# Fitting a helical minibinder to a Trichuris cystatin

The site on this cystatin domain-containing protein from Trichuris poses a problem of mixed chemistry. Its strands and loops expose aliphatic and aromatic side chains next to backbone amides, while a nearby helix carries polar and acidic groups. A binder has to displace water from the greasy parts without leaving the polar ones buried and unpaired.

Target sequence: MLRVTALLFAFAFATSNGFLAGGWSPMDPGSEQAKEVAHKSLADRNAKTDSVYHDMLIKIVEATTQVVNGINYELKMYIGQSTCTKKDVKPEEVHSKCKLSDGDSAQKCKVNVYEQPWTNIFEVNEFSCKSATRQEALQA

Starting binder sequence: SEKQQLQMQLAMLEQMRSELQWEYTRVNKRKKKLEAEGKPEDEEEIKVLKEMLEILKEMIEEVIKMIQEVEAKLAAQ

A model of the two together, with the target as the first chain:
């Protein structure tokens, strides 16, 4: 109780910013938080698809967040086939253990995630992709 | 007006919710990194981080409840 009150008081002093209506704010696409969300959403997708190989991140081109009761993320990112099969590598290990295959193809995806870390909620609400080229992904 | 005062309260609470939730995210990431490295010298810091996360969770839940109460009052306007 006393610790909670003291922390709320300290946060009240730190909030000199103007009103935020809970809208979407830009997020650095190169940030570690954006990459973590991308990797976890790919792990979720890889677990749910029946392709032989995992897909992995090529590049995040846009990221935004919306703070609600939890945090919403929207990412626009390119993905491609990894060198790892789903038999050999767990979905959550792809980003650390795998390499991007040498193919010419990629996909451009729009990803929406809702996260509430204090209750261990991570929900991929949209992961829609359309065909792209590896050249497009690398030049983005 | 009462409506304007409630709207100002809501904006303040939403800002607090935002800052608390980002703080939780940052502290939790630090804790998970130290846990993965598994160094004995980090055990006391991990304990402190766990305590901080429990406090942050309680603050987030209280702010969310306060937001819901203000939202209910605004809907009654």
């Amino acid at each position: 109780m006393l610790r909670v009150t003291a922390l709320l008081f300290a946060f009240a002093f730190a909030t000199s910013n103007g009103f935020l209506a809970g809208g979407w704010s830009p997020m650095d696409p190169g940030s570690e938080q954006a990459k973590e969300v991308a990797h976890k959403s790919l792990a979720d997708r890889n677990a749910k698809t029946d392709s032989v190989y995992h897909d992995m991140l090529i590049k995040i081109v846009e990221a935004t967040t919306q703070v609600v009761n939890g945090i919403n993320y929207e990412l626009k990112m390119y993905i491609g086939q990894s060198t790892c099969t789903k038999k050999d590598v767990k979905p959550e290990e792809v980003h650390s253990k795998c390499k991007l295959s040498d193919g010419d193809s990629a996909q451009k995806c729009k990803v929406n995630v809702y996260e509430q870390p204090w209750t261990n909620i991570f929900e991929v609400n949209e992961f829609s992709c359309k065909s792209a080229t590896r050249q497009e992904a690398l030049q983005a | 007006s009462e409506k304007q005062q409630l709207q100002m309260q809501l904006a303040m609470l939403e800002q607090m919710r935002s800052e608390l939730q980002w703080e939780y995210t940052r502290v939790n990431k630090r804790k998970k990194k130290l846990e993965a490295e598994g160094k004995p010298e980090d055990e006391e810091e991990i304990k402190v981080l766990k305590e901080m996360l429990e406090i942050l969770k309680e603050m987030i839940e209280e702010v969310i409840k306060m937001i819901q109460e203000v939202e209910a009052k605004l809907a009654a306007q």

All structures and changes in binding described here came from computation, and none was measured. Each mutation was made in the binder, on the best design so far, and was judged against that design.

## 1. E19F

The first trial put phenylalanine in place of E19, which sat on the binder's first helix against target F11. The E19F form was predicted to perform far worse than the starting design and was dropped. It could not be placed reliably on the target, so its contacts were unknown. The rigid ring may have been too bulky for this spot.

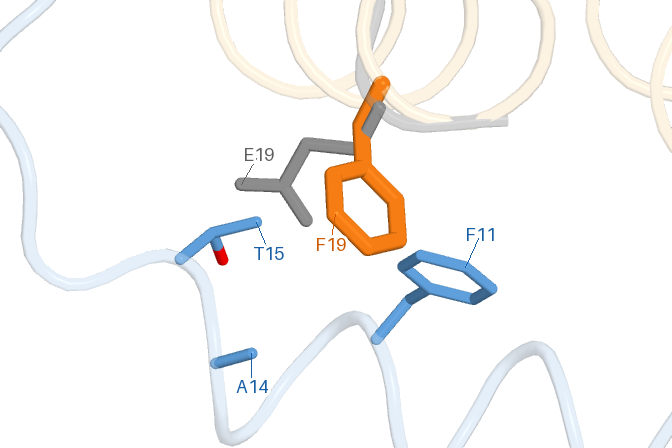
E19F laid onto the earlier pose, with the old side chain gray, the new one orange and target F11, A14 and T15 blue. Dashes in these pictures mark polar contacts in a single prediction; the text goes by what most predictions agree on, which may be fewer bonds.

## 2. S18L

Binder S18, which rested on target strand residue V67, became leucine. The prediction was that this would severely compromise binding, so serine stayed. No dependable arrangement of the complex emerged, but leucine plausibly reached farther than the gap between the proteins allowed.

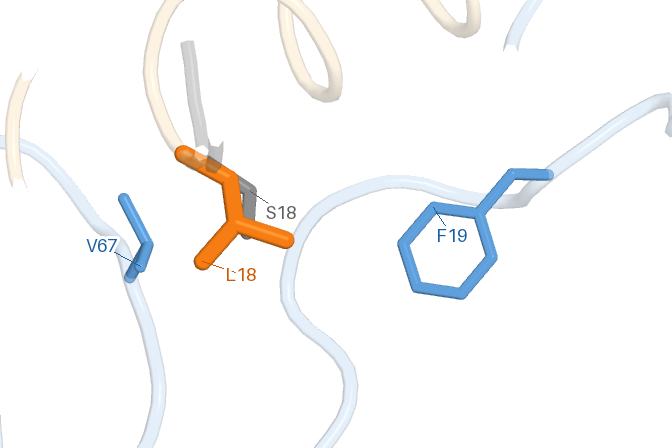
S18L beside target F19 and V67.

## 3. K29H

Farther along the first helix, histidine replaced K29, which hydrogen-bonded to target Q33 and formed a salt bridge with target E36. The substitution reduced predicted affinity and was discarded.

Histidine leaned on target E32 and hydrogen-bonded to E36. The binder shifted, bringing its M16 against target L7 and its E62 into a salt bridge with target R3. These gains apparently did not make up for seating a short, mostly neutral ring beside an acidic patch and losing the ion pair there.

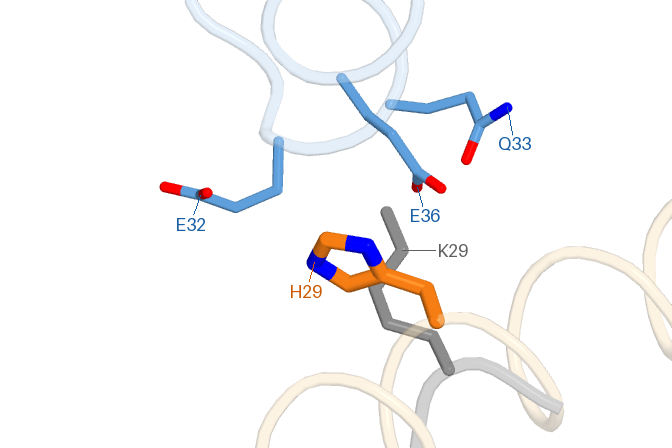
K29H with target E32, Q33 and E36.

## 4. Q21V

Binder Q21, midway along the first helix, was changed to valine. The glutamine had hydrogen-bonded to the backbone of target V68 and G70 and lain against G70 and W118. With valine, the binder was modelled to bind more tightly, and Q21V became the best design so far.

The binder settled into a new position, with its V21 nestled among target V67, I71 and W118. Covering this hydrophobic cluster was probably worth more than the lost hydrogen bonds, which often yield little net energy because they replace bonds to water.

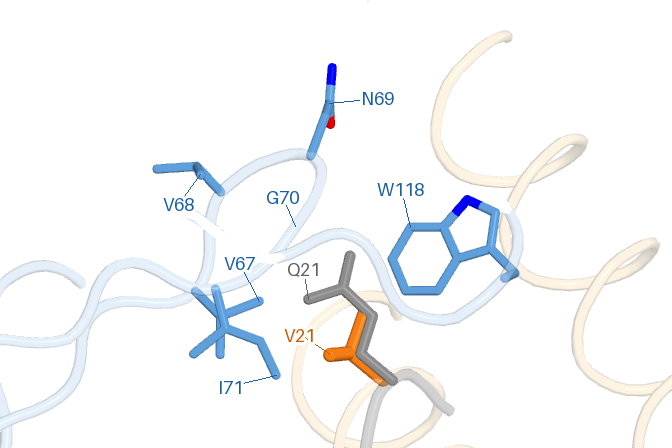
Q21V among target V67, V68, G70, I71 and W118.

## 5. K29A

Binder K29, still paired with target Q33 and E36, was trimmed to alanine. The K29A form was computed to perform on a par with the best design so far and was not kept. Alanine made no lasting contact, but binder K32 picked up the salt bridge to target E36. That substitute charge may explain why alanine was tolerated when histidine was not, although the two trials had different parent designs.

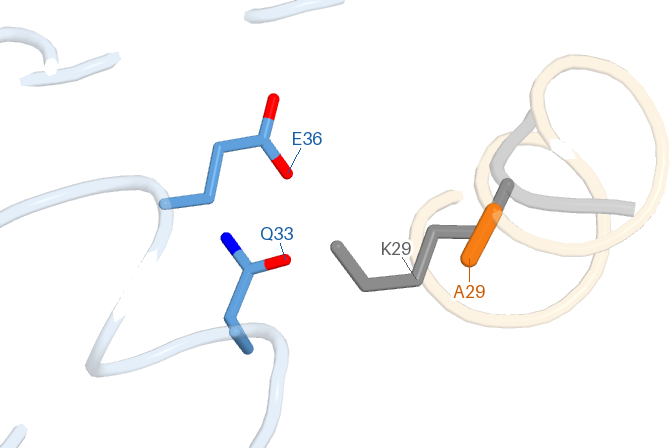
K29A facing target Q33 and E36.

## 6. T25V

Valine replaced binder T25, a first-helix residue that only grazed target Q33, I71 and P117. Binding would probably be improved, the prediction indicated, and T25V was carried forward alongside Q21V.

Valine brushed the same residues just as lightly, so the contacts did not explain the gain. Exchanging a hydroxyl for a methyl group may have made the position easier to shield from water.

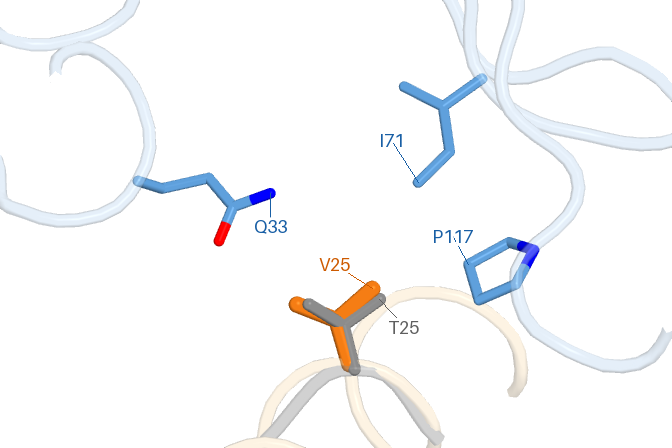
T25V near target Q33, I71 and P117.

## 7. S18V

Binder S18, against target V67, was now changed to valine. The substitution was neutral for predicted affinity, and serine was retained. Valine kept that contact and also reached target F19 and A21. Taken with the leucine trial, this suggested room for a compact side chain but little reward for filling it.

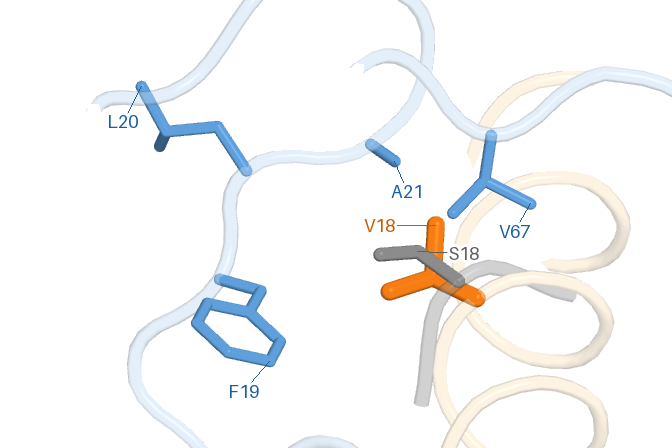
S18V with target F19, L20, A21 and V67.

## 8. E19D

Binder E19, which by now lay against target A14, was shortened to aspartate. The variant was expected to bind as before and was set aside. The binder shifted and the aspartate held no persistent contact, which implied that the glutamate's contact had contributed little.

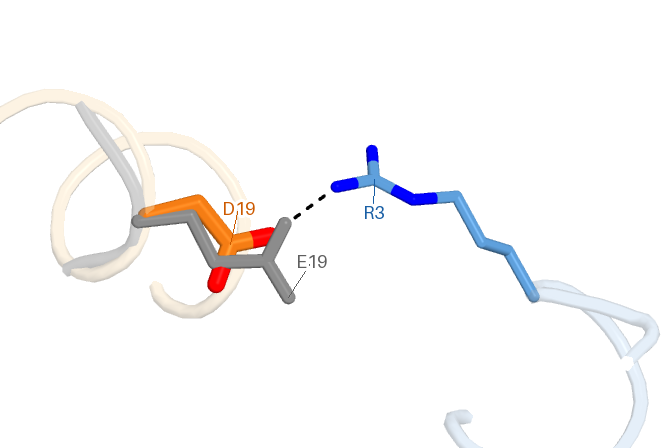
E19D and target R3, with the old binder laid onto the new pose.

## 9. E62D

On the binder's second helix, aspartate replaced E62, which had no regular partner on the target. The E62D form was predicted to perform about as well as the best design so far, which stayed in place. Aspartate found no partner either, and an unpaired acid presumably mattered little at either length.

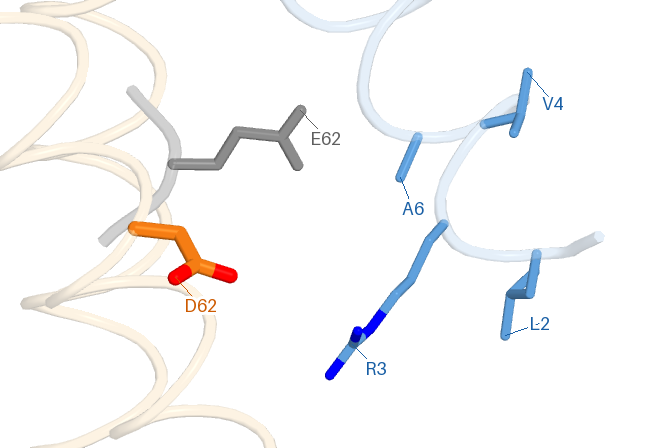
E62D with target L2, R3, V4 and A6.

## 10. E19N

This trial exchanged binder E19, next to target A14, for the shorter, uncharged asparagine. Modelling indicated that binding would be essentially untouched, so glutamate remained. Asparagine met target F13, and binder M59 gained a contact with target A6. The position seemed indifferent to charge, leaving bulk as the likelier trouble with phenylalanine.

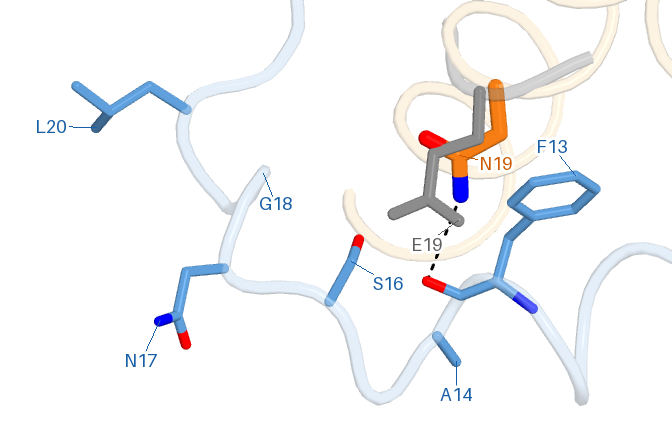
E19N near target F13, A14, S16 and N17.

## 11. Q15M

Methionine replaced binder Q15, a first-helix residue that skimmed target A14, G18, F19 and L20. The substitution left computed affinity about level and was not retained. The binder moved, and methionine merely brushed target F19, probably burying too little surface to profit from being hydrophobic.

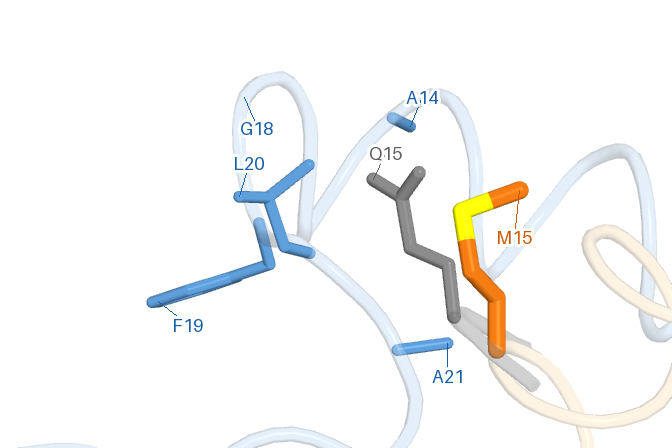
Q15M with target A14, G18, F19, L20 and A21.

## 12. E62L

Binder E62, still without a stable target contact, became leucine. With this change the binder was predicted to hold the target much as before, and it was not adopted. Leucine also failed to engage, although binder E19 gained a contact with target F11. The nonpolar side chain apparently had nothing to cover.

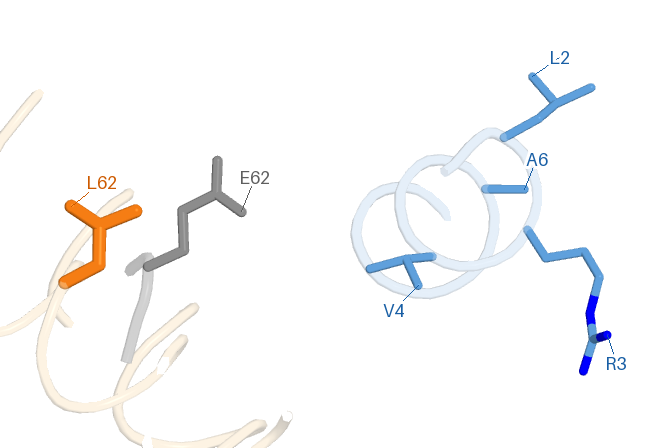
E62L with target L2, R3, V4 and A6.

## 13. L20S

Binder L20, on the first helix but not consistently touching the target, was changed to serine. The L20S form roughly matched the best design so far in modelled binding, and leucine stayed. Serine was equally uninvolved, suggesting that this position lay off the binding face.

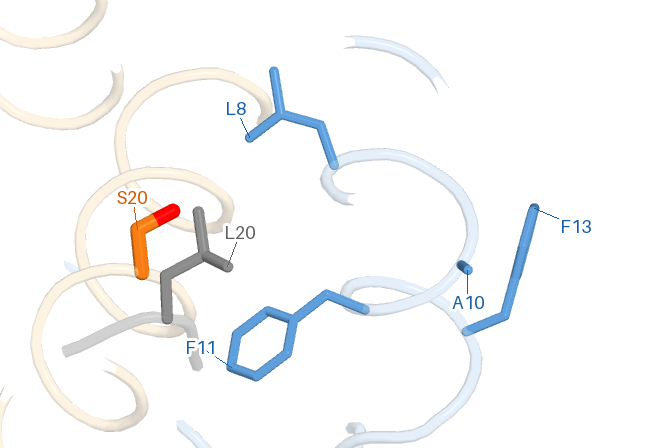
L20S with target L8, A10, F11 and F13.

## 14. W22F

Phenylalanine replaced binder W22, whose indole extended from the first helix across target M27, T65, V67, I71 and Y73. Binding was predicted to be badly compromised, so tryptophan was kept.

The smaller ring retained only target V67. The binder also shifted, and its K29 lost the salt bridge to target E36. Aromatic character alone seemed insufficient: the breadth of the indole probably both covered the strand surface and held the helix in register.

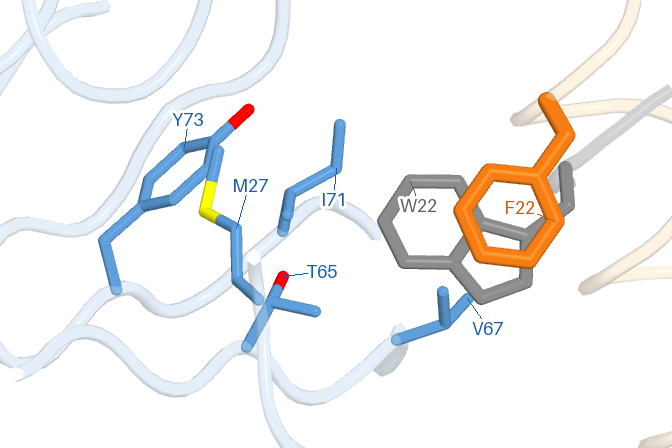
W22F with target M27, T65, V67, I71 and Y73.

## 15. K57I

On the second helix, binder K57 lay against target W118 and was mutated to isoleucine. The substitution was neutral with respect to expected affinity and was not carried forward. Isoleucine touched the same tryptophan, so the methylene groups of lysine may already have supplied enough nonpolar contact.

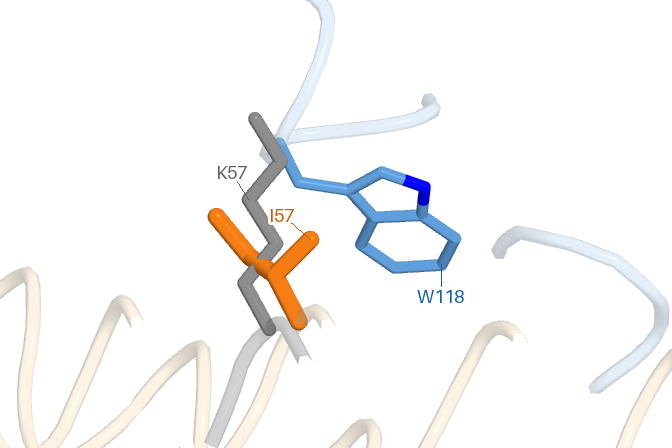
K57I beside target W118.

## 16. E58N

Binder E58, a second-helix residue with no sustained target contact, became asparagine. The resulting binder was computed to bind as before, and glutamate stayed. Asparagine likewise stood free of the target, suggesting that this charge played little part in recognition.

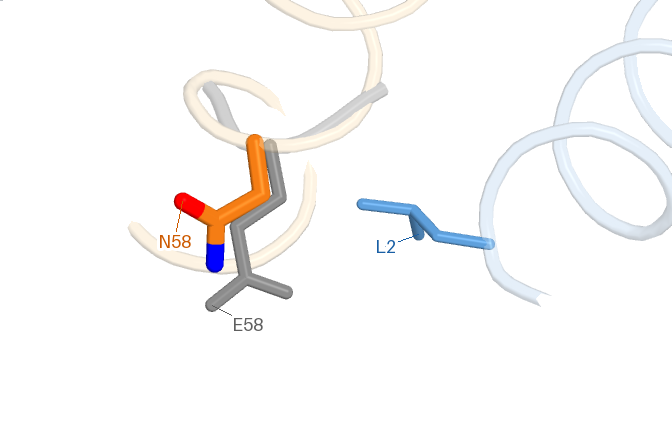
E58N with target L2.

## 17. R17T

Threonine replaced binder R17, which reached from the first helix to lie along target V68 and hydrogen-bond to its backbone and to target N69. The R17T form was predicted to perform worse than the best design so far and was rejected.

Threonine only grazed target V67 and V68, while the binder shifted and its E14 met target A21. The short side chain probably could not span the distance to the loop, and the new contact did not appear to repay the lost hydrogen bonds.

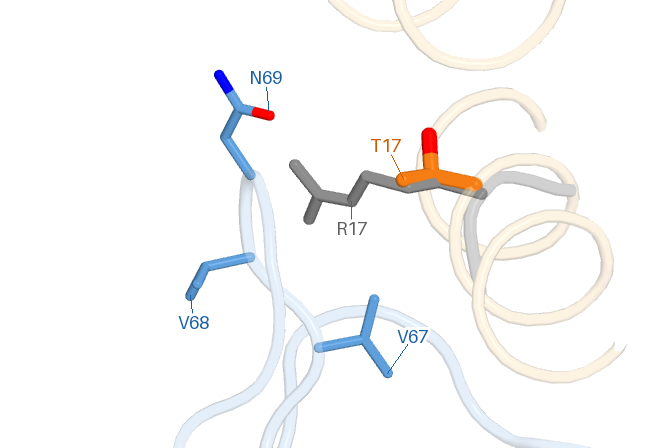
R17T with target V67, V68 and N69.

## The resulting design

The best design overall was Q21V+T25V. Its predicted binding was far better than that of the starting design, and its interface was modelled with confidence.

Final binder sequence: SEKQQLQMQLAMLEQMRSELVWEYVRVNKRKKKLEAEGKPEDEEEIKVLKEMLEILKEMIEEVIKMIQEVEAKLAAQ

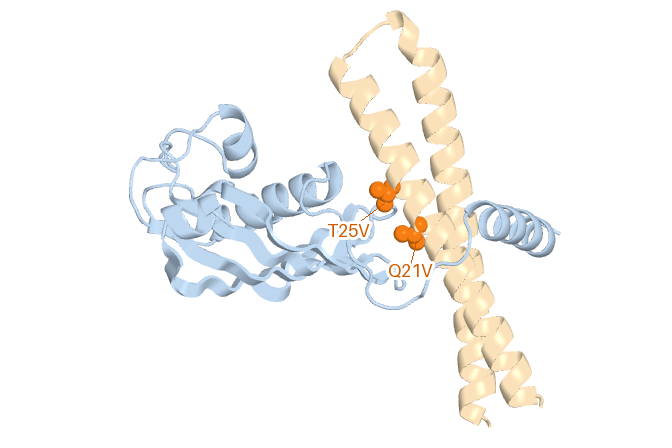
The final complex, with the target pale blue, the binder pale orange and the Q21V+T25V side chains as orange spheres.

## What this target wants from a binder

The predictions favored a hydrophobic center on the binder's first helix: tryptophan at 22 spread over the target's strands, valine at 21 among target V67, I71 and W118, and valine over threonine at 25. Binder Y24, K57 and I60 also surrounded target W118, though only K57 was varied, and isoleucine served about as well there.

On either side of that center, the predictions favored long polar side chains: arginine at binder position 17 for the target's V68 and N69, and a lysine within reach of target E36, supplied from binder position 29 or, in its absence, 32.

They disfavored shrinking binder W22 or R17, placing histidine at 29, and adding bulk with leucine at 18 or phenylalanine at 19. The mutations tried at binder positions 15, 20, 58 and 62, which had little or no contact with the target, made no appreciable difference to predicted binding.